# Mutating a minibinder against an HU family DNA-binding protein

The target is an HU family DNA-binding protein from a Bacteroidota bacterium.

Target sequence: MKGSRLPFPLRSCGRYGPATVDLPTPMTRRDLVQEISQRTGLSRSDASAALKALLEALEEALQRGEEVQLRRFGRFSLKYQRARKARLITAKKEISVPPRLKIHFTPAAALAKAIAHNPALLKRFEPK

Starting binder: SSEEEIAKRAVEKVKKSGSSPAVVAATKMVFYLVLLPGGDDEESRRLLEESRRIYREAKKKERS

Co-folded model of the target and the binder:
């Protein structure tokens, strides 16, 4: 009788949620660098420098109020949240909540479609 | 177009920092790989191939 093969080793590092111990760890910058290096043939050092330049360009564009469109991935944009008045129940006062900008990500249609109805992913993320 | 402007700014930053031609080419490659939507944009594919060629030549020079 062969033992069942676990799909991945058990993790005890505290990087996963309280409900399950088998969730994959998040992809990190280091993992991205390794992936870029493998796909392109770039050295890890050159891939790291390139990724840094990409991320800095994205940050600076958003800080200038520009949208950033990455084809097949998505679009980063700024959303305006207007000033509001909020009533503090216990203070019996209205306060003014100032306007702010938030960064919004719109996934590319193909990416969103590939995820939205994926049955394996739906099963994993179903609320209890 | 705004993706192209962002890529150009990133490349110019890398050049200004004194980075090697290999790093400049690598920066271009990563941008074109991100912008290359499964190969359906011939301009991005051509730029990616050009950048790959330049990178390989720069790396040969470093190894010599």
């Amino acid at each position: 009788m062969k033992g069942s093969r676990l799909p991945f080793p058990l993790r005890s590092c505290g990087r996963y949620g309280p409900a399950t111990v088998d969730l994959p760890t998040p992809m990190t910058r280091r993992d991205l660098v390794q992936e870029i290096s493998q796909r392109t043939g770039l050295s890890r050092s050159d891939a790291s420098a390139a990724l840094k330049a990409l991320l800095e360009a994205l940050e600076e564009a958003l800080q200038r109020g520009e949208e950033v469109q990455l084809r097949r991935f998505g679009r980063f944009s700024l959303k305006y949240q207007r000033a509001r008045k909020a009533r503090l129940i216990t203070a019996k006062k209205e306060i003014s909540v100032p306007p702010r900008l938030k960064i919004h990500f719109t996934p590319a249609a193909a990416l969103a479609k590939a995820i939205a109805h994926n049955p394996a992913l739906l099963k994993r993320f179903e609320p209890k | 177009s705004s993706e192209e402007e962002i890529a150009k700014r990133a490349v110019e930053k890398v050049k200004k920092s004194g980075s090697s031609p290999a790093v400049v080419a690598a920066t271009k490659m990563v941008f074109y790989l991100v912008l290359l939507p499964g190969g359906d944009d011939e301009e991005s594919r051509r730029l990616l191939e050009e950048s790959r060629r330049i990178y390989r030549e720069a790396k040969k020079k470093e190894r010599s």

Every structure and binding effect here is a computed prediction, not a measurement.

## Step 1: F31L

The binder's Phe31, in helix 2, packs against the target's Leu54. Should F31L be a priority to make?

Result: No, predicted binding falls below that of the parent, the best design so far.

Leucine still reaches Leu54, but probably fills this hydrophobic spot less fully than the aromatic ring.

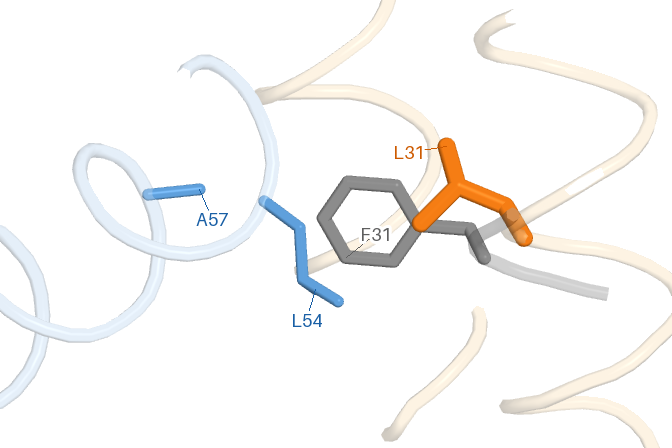
F31L beside the target's Leu54 and Ala57, with the old side chain gray, the new one orange and target residues blue. The close-ups each come from a single predicted structure, whose polar contacts are dashed; the text follows the consensus of the predictions, so the two can differ.

## Step 2: R9Y/Y55N

Arg9, in helix 1, lies against the target's like-charged Arg64. Tyr55, in helix 3, packs on the target's Leu42 and Asp46 and hydrogen-bonds to Asp46 and the Ser43 backbone. Does R9Y/Y55N diminish predicted binding?

Result: Yes, severely.

No reliable complex emerges. Asparagine is probably too short to do tyrosine's jobs, though R9Y may contribute.

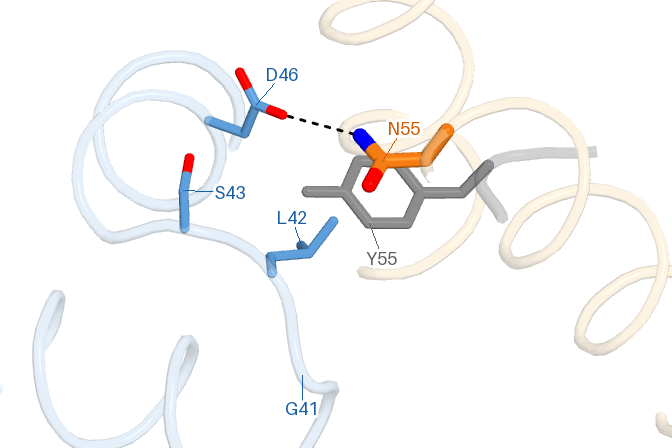
Y55N with the target's Leu42, Ser43 and Asp46.

## Step 3: A10R/R52N

Ala10, in helix 1, rests on the target's Ala53, while Arg52, in helix 3, grazes its Thr40. Is predicted binding gained or reduced with A10R/R52N?

Result: Greatly reduced.

Asn52 hydrogen-bonds to the Thr40 backbone. Arg10 reaches the target's Ala57 and pairs with Glu60, but also approaches Arg64, whose repulsion may offset that salt bridge.

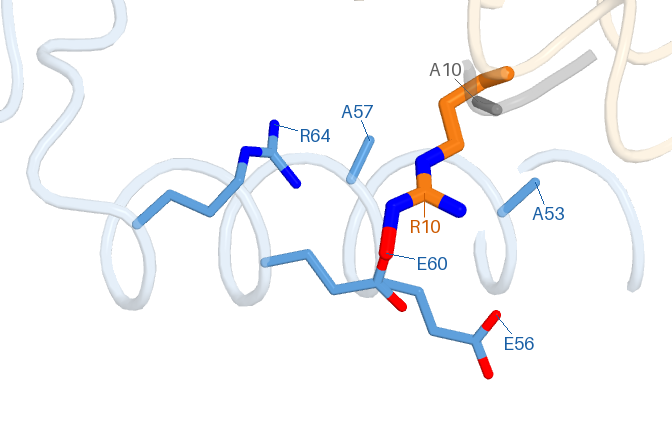
A10R among the target's Ala53, Ala57, Glu60 and Arg64.

## Step 4: T27W/P37Q

Thr27, in helix 2, sits on the target's Ala50, and the loop residue Pro37 lies against its Arg71 and Arg72. Is T27W/P37Q a stronger or weaker predicted binder than the parent?

Result: Much weaker.

The binder has no dependable placement. Tryptophan may crowd the interface, or losing proline may loosen the loop.

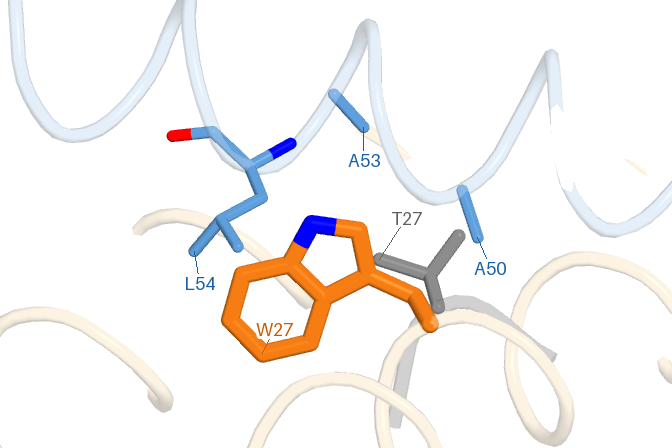
T27W near the target's Ala50, Ala53 and Leu54.

## Step 5: F31G/Y55T

Phe31 covers the target's Leu54, and Tyr55 engages its Leu42, Ser43 and Asp46. Is F31G/Y55T predicted to be the better binder?

Result: No, far worse.

No convincing complex forms. Removing both rings probably strips away substantial packing, and glycine may also destabilize helix 2.

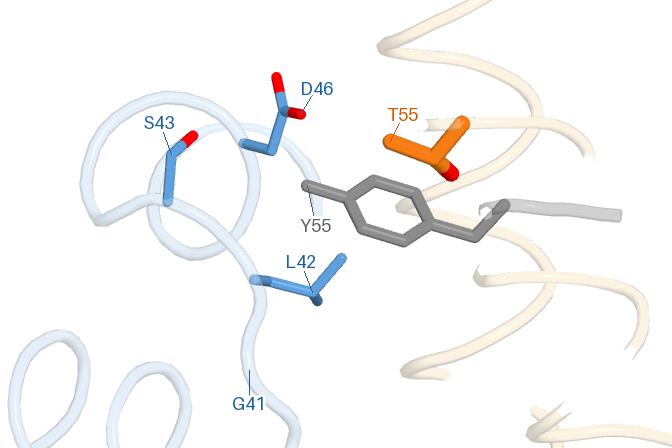
Y55T with the target's Leu42, Ser43 and Asp46.

## Step 6: V14Y/R52T

Val14, in helix 1, only brushes the target's Ala53, as Arg52 does its Thr40. Is V14Y/R52T a good or bad idea for binding?

Result: Neither. Predicted binding holds steady, and the parent stays.

Tyr14 packs on the target's Ala49 and Ala53 and hydrogen-bonds to the Ala49 backbone, while Thr52 makes no lasting contact. Extra contacts evidently need not bring a net gain.

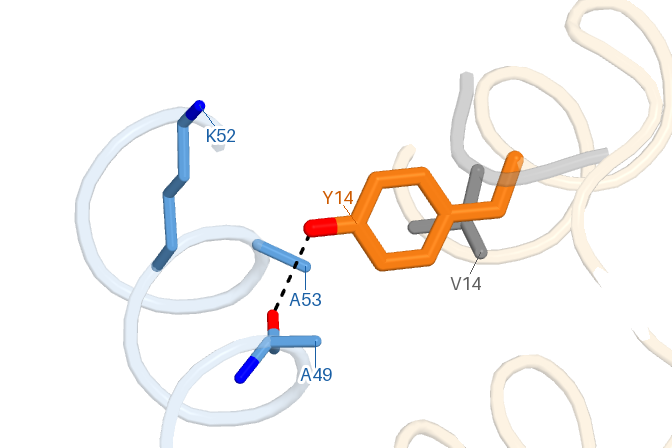
V14Y beside the target's Ala49, Lys52 and Ala53.

## Step 7: F31L/L33M

In helix 2, Phe31 meets the target's Leu54, and Leu33 skims its Thr40. Does F31L/L33M deserve priority?

Result: No, predicted binding drops.

Leu31 keeps its partner and Met33 packs on Thr40, but the binder's Ile6 leaves the target's Ala57. F31L alone is also unfavorable, so methionine apparently fails to compensate.

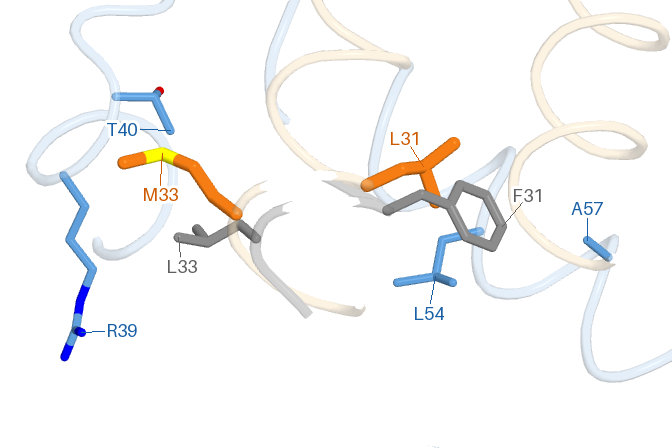
F31L/L33M with the target's Thr40, Leu54 and Ala57.

## Step 8: K13E/D41I

Lys13, in helix 1, forms a salt bridge with the target's Glu60. Asp41, in helix 3, has no regular partner. Is predicted binding diminished in K13E/D41I?

Result: Yes, sharply.

The modelled placement becomes unreliable. Reversing the charge at 13 likely turns attraction into repulsion, though D41I could also matter.

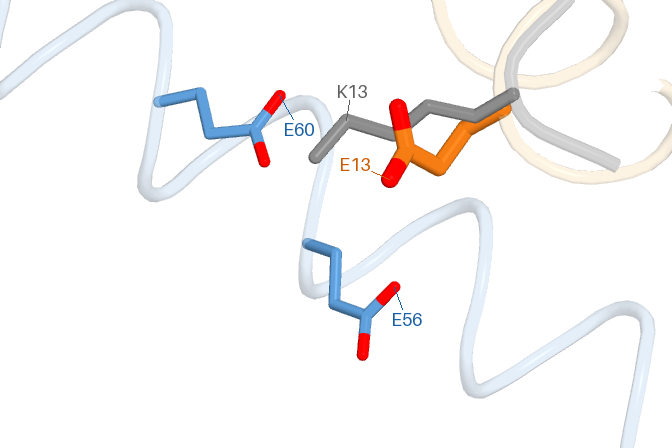
K13E near the target's Glu56 and Glu60.

## Step 9: L33A/Y55K

Leu33 lightly touches the target's Thr40, while Tyr55 packs and hydrogen-bonds along its Leu42, Ser43 and Asp46. Does L33A/Y55K gain or lose predicted binding?

Result: It loses heavily.

No trustworthy complex appears. Lysine could in principle pair with Asp46, but probably cannot replace the ring's packing. L33A's share is unknown.

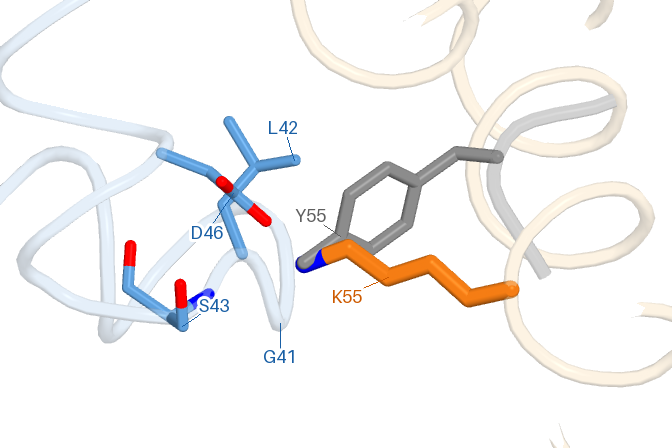
Y55K, laid onto the parent's pose, with the target's Leu42, Ser43 and Asp46.

## Step 10: E3I/F31L

Glu3, in helix 1, touches the target's Gln69 and forms a salt bridge with Arg71. Phe31 lies on the target's Leu54. Which describes E3I/F31L, stronger or weaker?

Result: Far weaker, by prediction.

The binder finds no credible position. The drop exceeds that of F31L alone, suggesting that Glu3's charge pairing helps this parent.

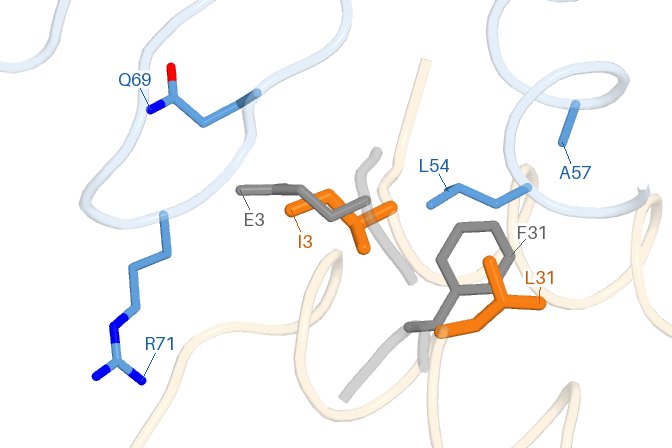
E3I/F31L with the target's Leu54, Gln69 and Arg71.

## Step 11: M29V/L36F

Met29, in helix 2, packs on the target's Thr40 and Leu42. Leu36, in the following loop, has no consistent contact. Is M29V/L36F predicted to bind better?

Result: Yes, and it becomes the parent.

Val29 keeps both contacts, Phe36 lies against the target's Arg72, and the binder's Glu3 gains backbone hydrogen bonds to the target's Gln69 and Arg71. Compact valine may fit more neatly, or the ring may suit arginine's flat, charged end.

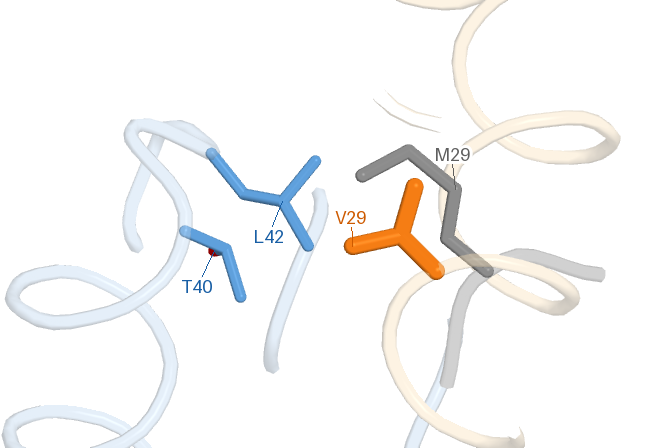
M29V against the target's Thr40 and Leu42.

## Step 12: R52I

In this parent, Arg52 hydrogen-bonds to the backbone of the target's Thr40. Good idea or bad idea: R52I?

Result: Good idea. Predicted affinity rises, and the mutation is kept.

Ile52 packs on Thr40. A branched hydrophobic group probably suits threonine's methyl better than a flexible, charged chain does.

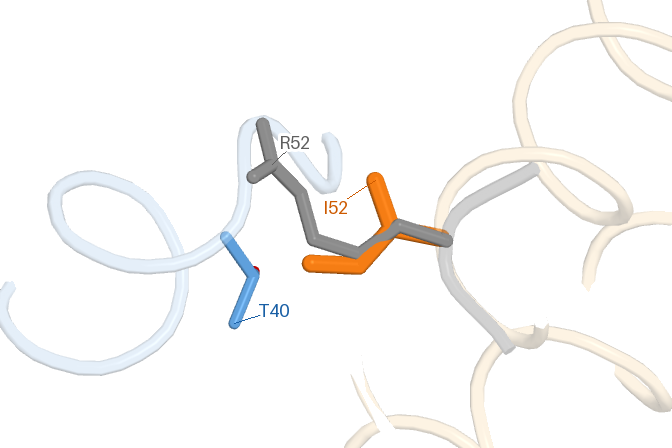
R52I beside the target's Thr40.

## Step 13: L33I

Leu33 now rests on the target's Ile36. Is L33I worth prioritizing?

Result: Not particularly. Predicted binding is unchanged, so leucine stays.

Ile33 touches both Ile36 and Thr40, while the binder's Glu3 loses its hydrogen bond to the target's Arg71. The two similar side chains appear interchangeable here.

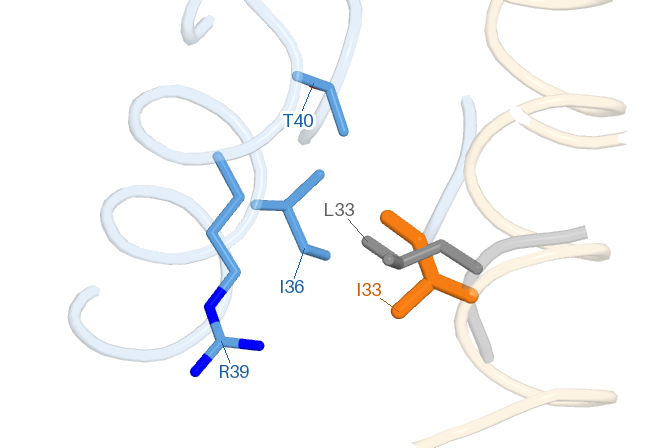
L33I with the target's Ile36, Arg39 and Thr40.

## Step 14: K13R

Lys13 lies against the target's Glu56 and Ala57 and pairs with Glu60. Does K13R diminish predicted binding?

Result: No, it is about the same, and lysine stays.

Arg13 forms salt bridges with both glutamates, while the binder's Thr27 leaves the target's Ala50. Either positive side chain seems sufficient.

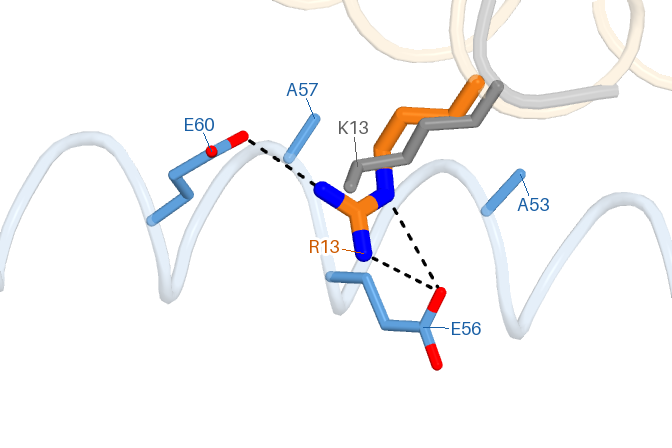
K13R with the target's Glu56, Ala57 and Glu60.

## Step 15: A10L/V30F

Ala10 touches the target's Ala53 and Leu54. Val30, in helix 2, nestles among its Ile36, Ala50 and Leu54. Is predicted binding gained or reduced with A10L/V30F?

Result: Strongly reduced.

Both keep their partners, and Phe30 adds the target's Leu51, but the binder's Ile6 loses the target's Ala57 and Val68. The combined bulk may pry helix 1 away.

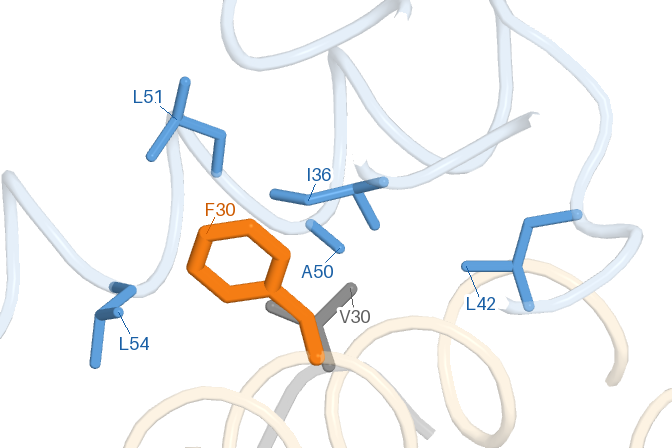
V30F among the target's Ile36, Ala50, Leu51 and Leu54.

## Step 16: R9K/L35Q

Arg9 sits near the target's Arg64 and pairs with its Glu66. Leu35, in helix 2, packs on the target's Leu70. Is R9K/L35Q stronger or weaker than the parent?

Result: Neither. It is predicted to be equivalent and is not adopted.

Lys9 only grazes the target's Ala57, and Gln35 brushes its Leu70, Arg71 and Arg72. The original contacts appear dispensable.

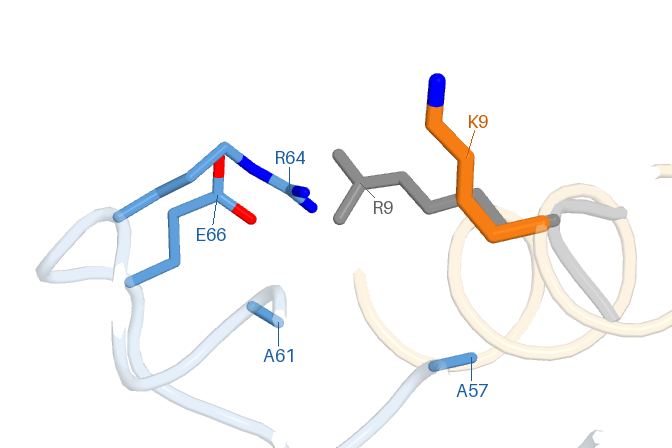
R9K near the target's Ala57, Arg64 and Glu66.

## Step 17: A10E/F36E

Ala10 rests on the target's Ala53 and Leu54, while Phe36 has no steady partner in this parent. Is A10E/F36E the better predicted binder?

Result: Yes, and both mutations carry forward.

The binder shifts position. Glu36 forms a salt bridge with the target's Arg71, a plausible source of the gain. Glu10 packs on the target's Ala57 but nears the like-charged Glu60, so its contribution is unclear.

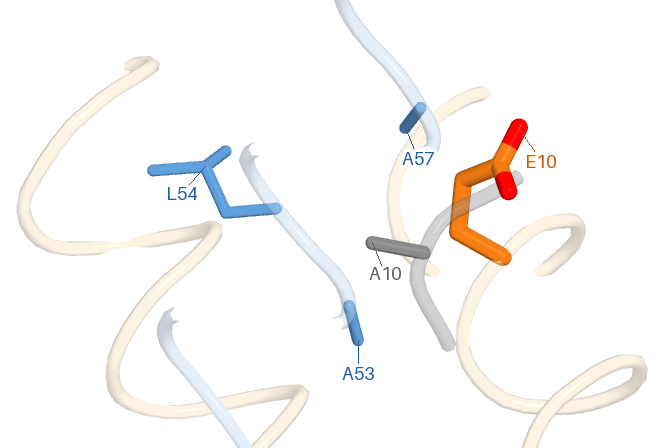
A10E with the target's Ala53, Leu54 and Ala57.

## Step 18: Y55R

Tyr55 still packs on the target's Leu42 and Asp46 and hydrogen-bonds to Asp46 and the Ser43 backbone. Is Y55R a good or bad idea?

Result: A bad one for predicted binding, which falls steeply.

No reliable complex remains. This lone mutation isolates Tyr55's importance: a charge complementary to Asp46 apparently cannot replace the ring and hydroxyl.

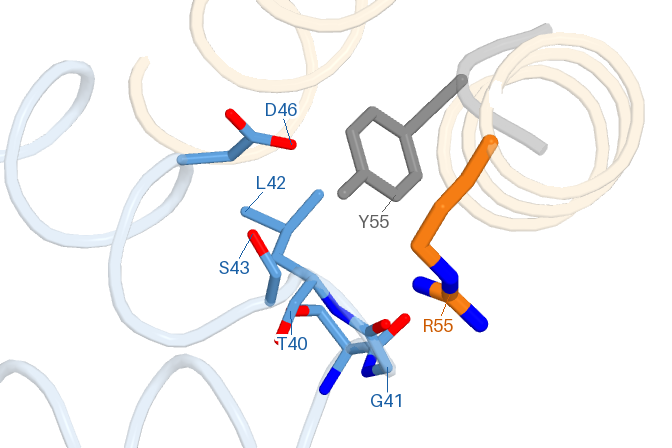
Y55R, laid onto the parent's pose, with the target's Leu42, Ser43 and Asp46.

## What this target wants

The best design comes from step 17. It carries A10E/M29V/L36E/R52I relative to the start and is predicted to bind far better, with a confidently modelled interface.

Final binder: SSEEEIAKREVEKVKKSGSSPAVVAATKVVFYLVLEPGGDDEESRRLLEESIRIYREAKKKERS

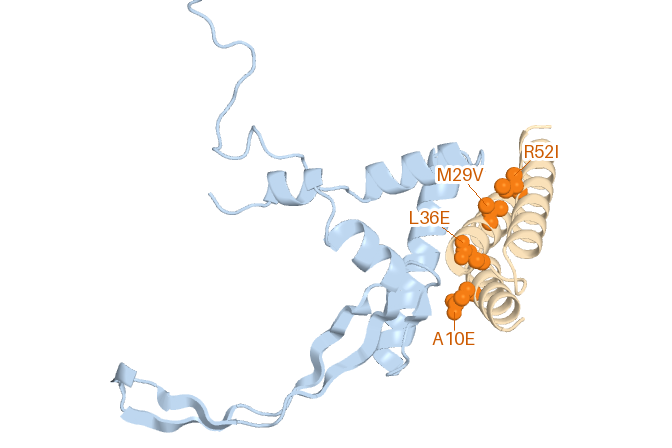
The final complex, with the target pale blue, the binder pale orange and side chains that differ from the start as orange spheres.

The predictions favor tyrosine at binder position 55, packing and hydrogen-bonding along the target's Leu42, Ser43 and Asp46. Every variant replacing it fares far worse.

They also favor a hydrophobic face on helix 2. The binder's Ala26, Val29, Val30 and Val34 cover the target's Thr40, Leu42, Ala50, Leu54 and Leu70. Phenylalanine beats leucine at binder position 31, and isoleucine beats arginine at 52.

Around that core, the favored design matches charges. The binder's Lys13 and Lys59 meet the target's Glu60 and Asp46, while its Glu36 and Asp41 meet the target's Arg71 and Arg72.

The predictions argue against shrinking either aromatic anchor and, less certainly because those mutations come in pairs, against reversing the charge at binder position 13 or placing large rings at 27 and 30.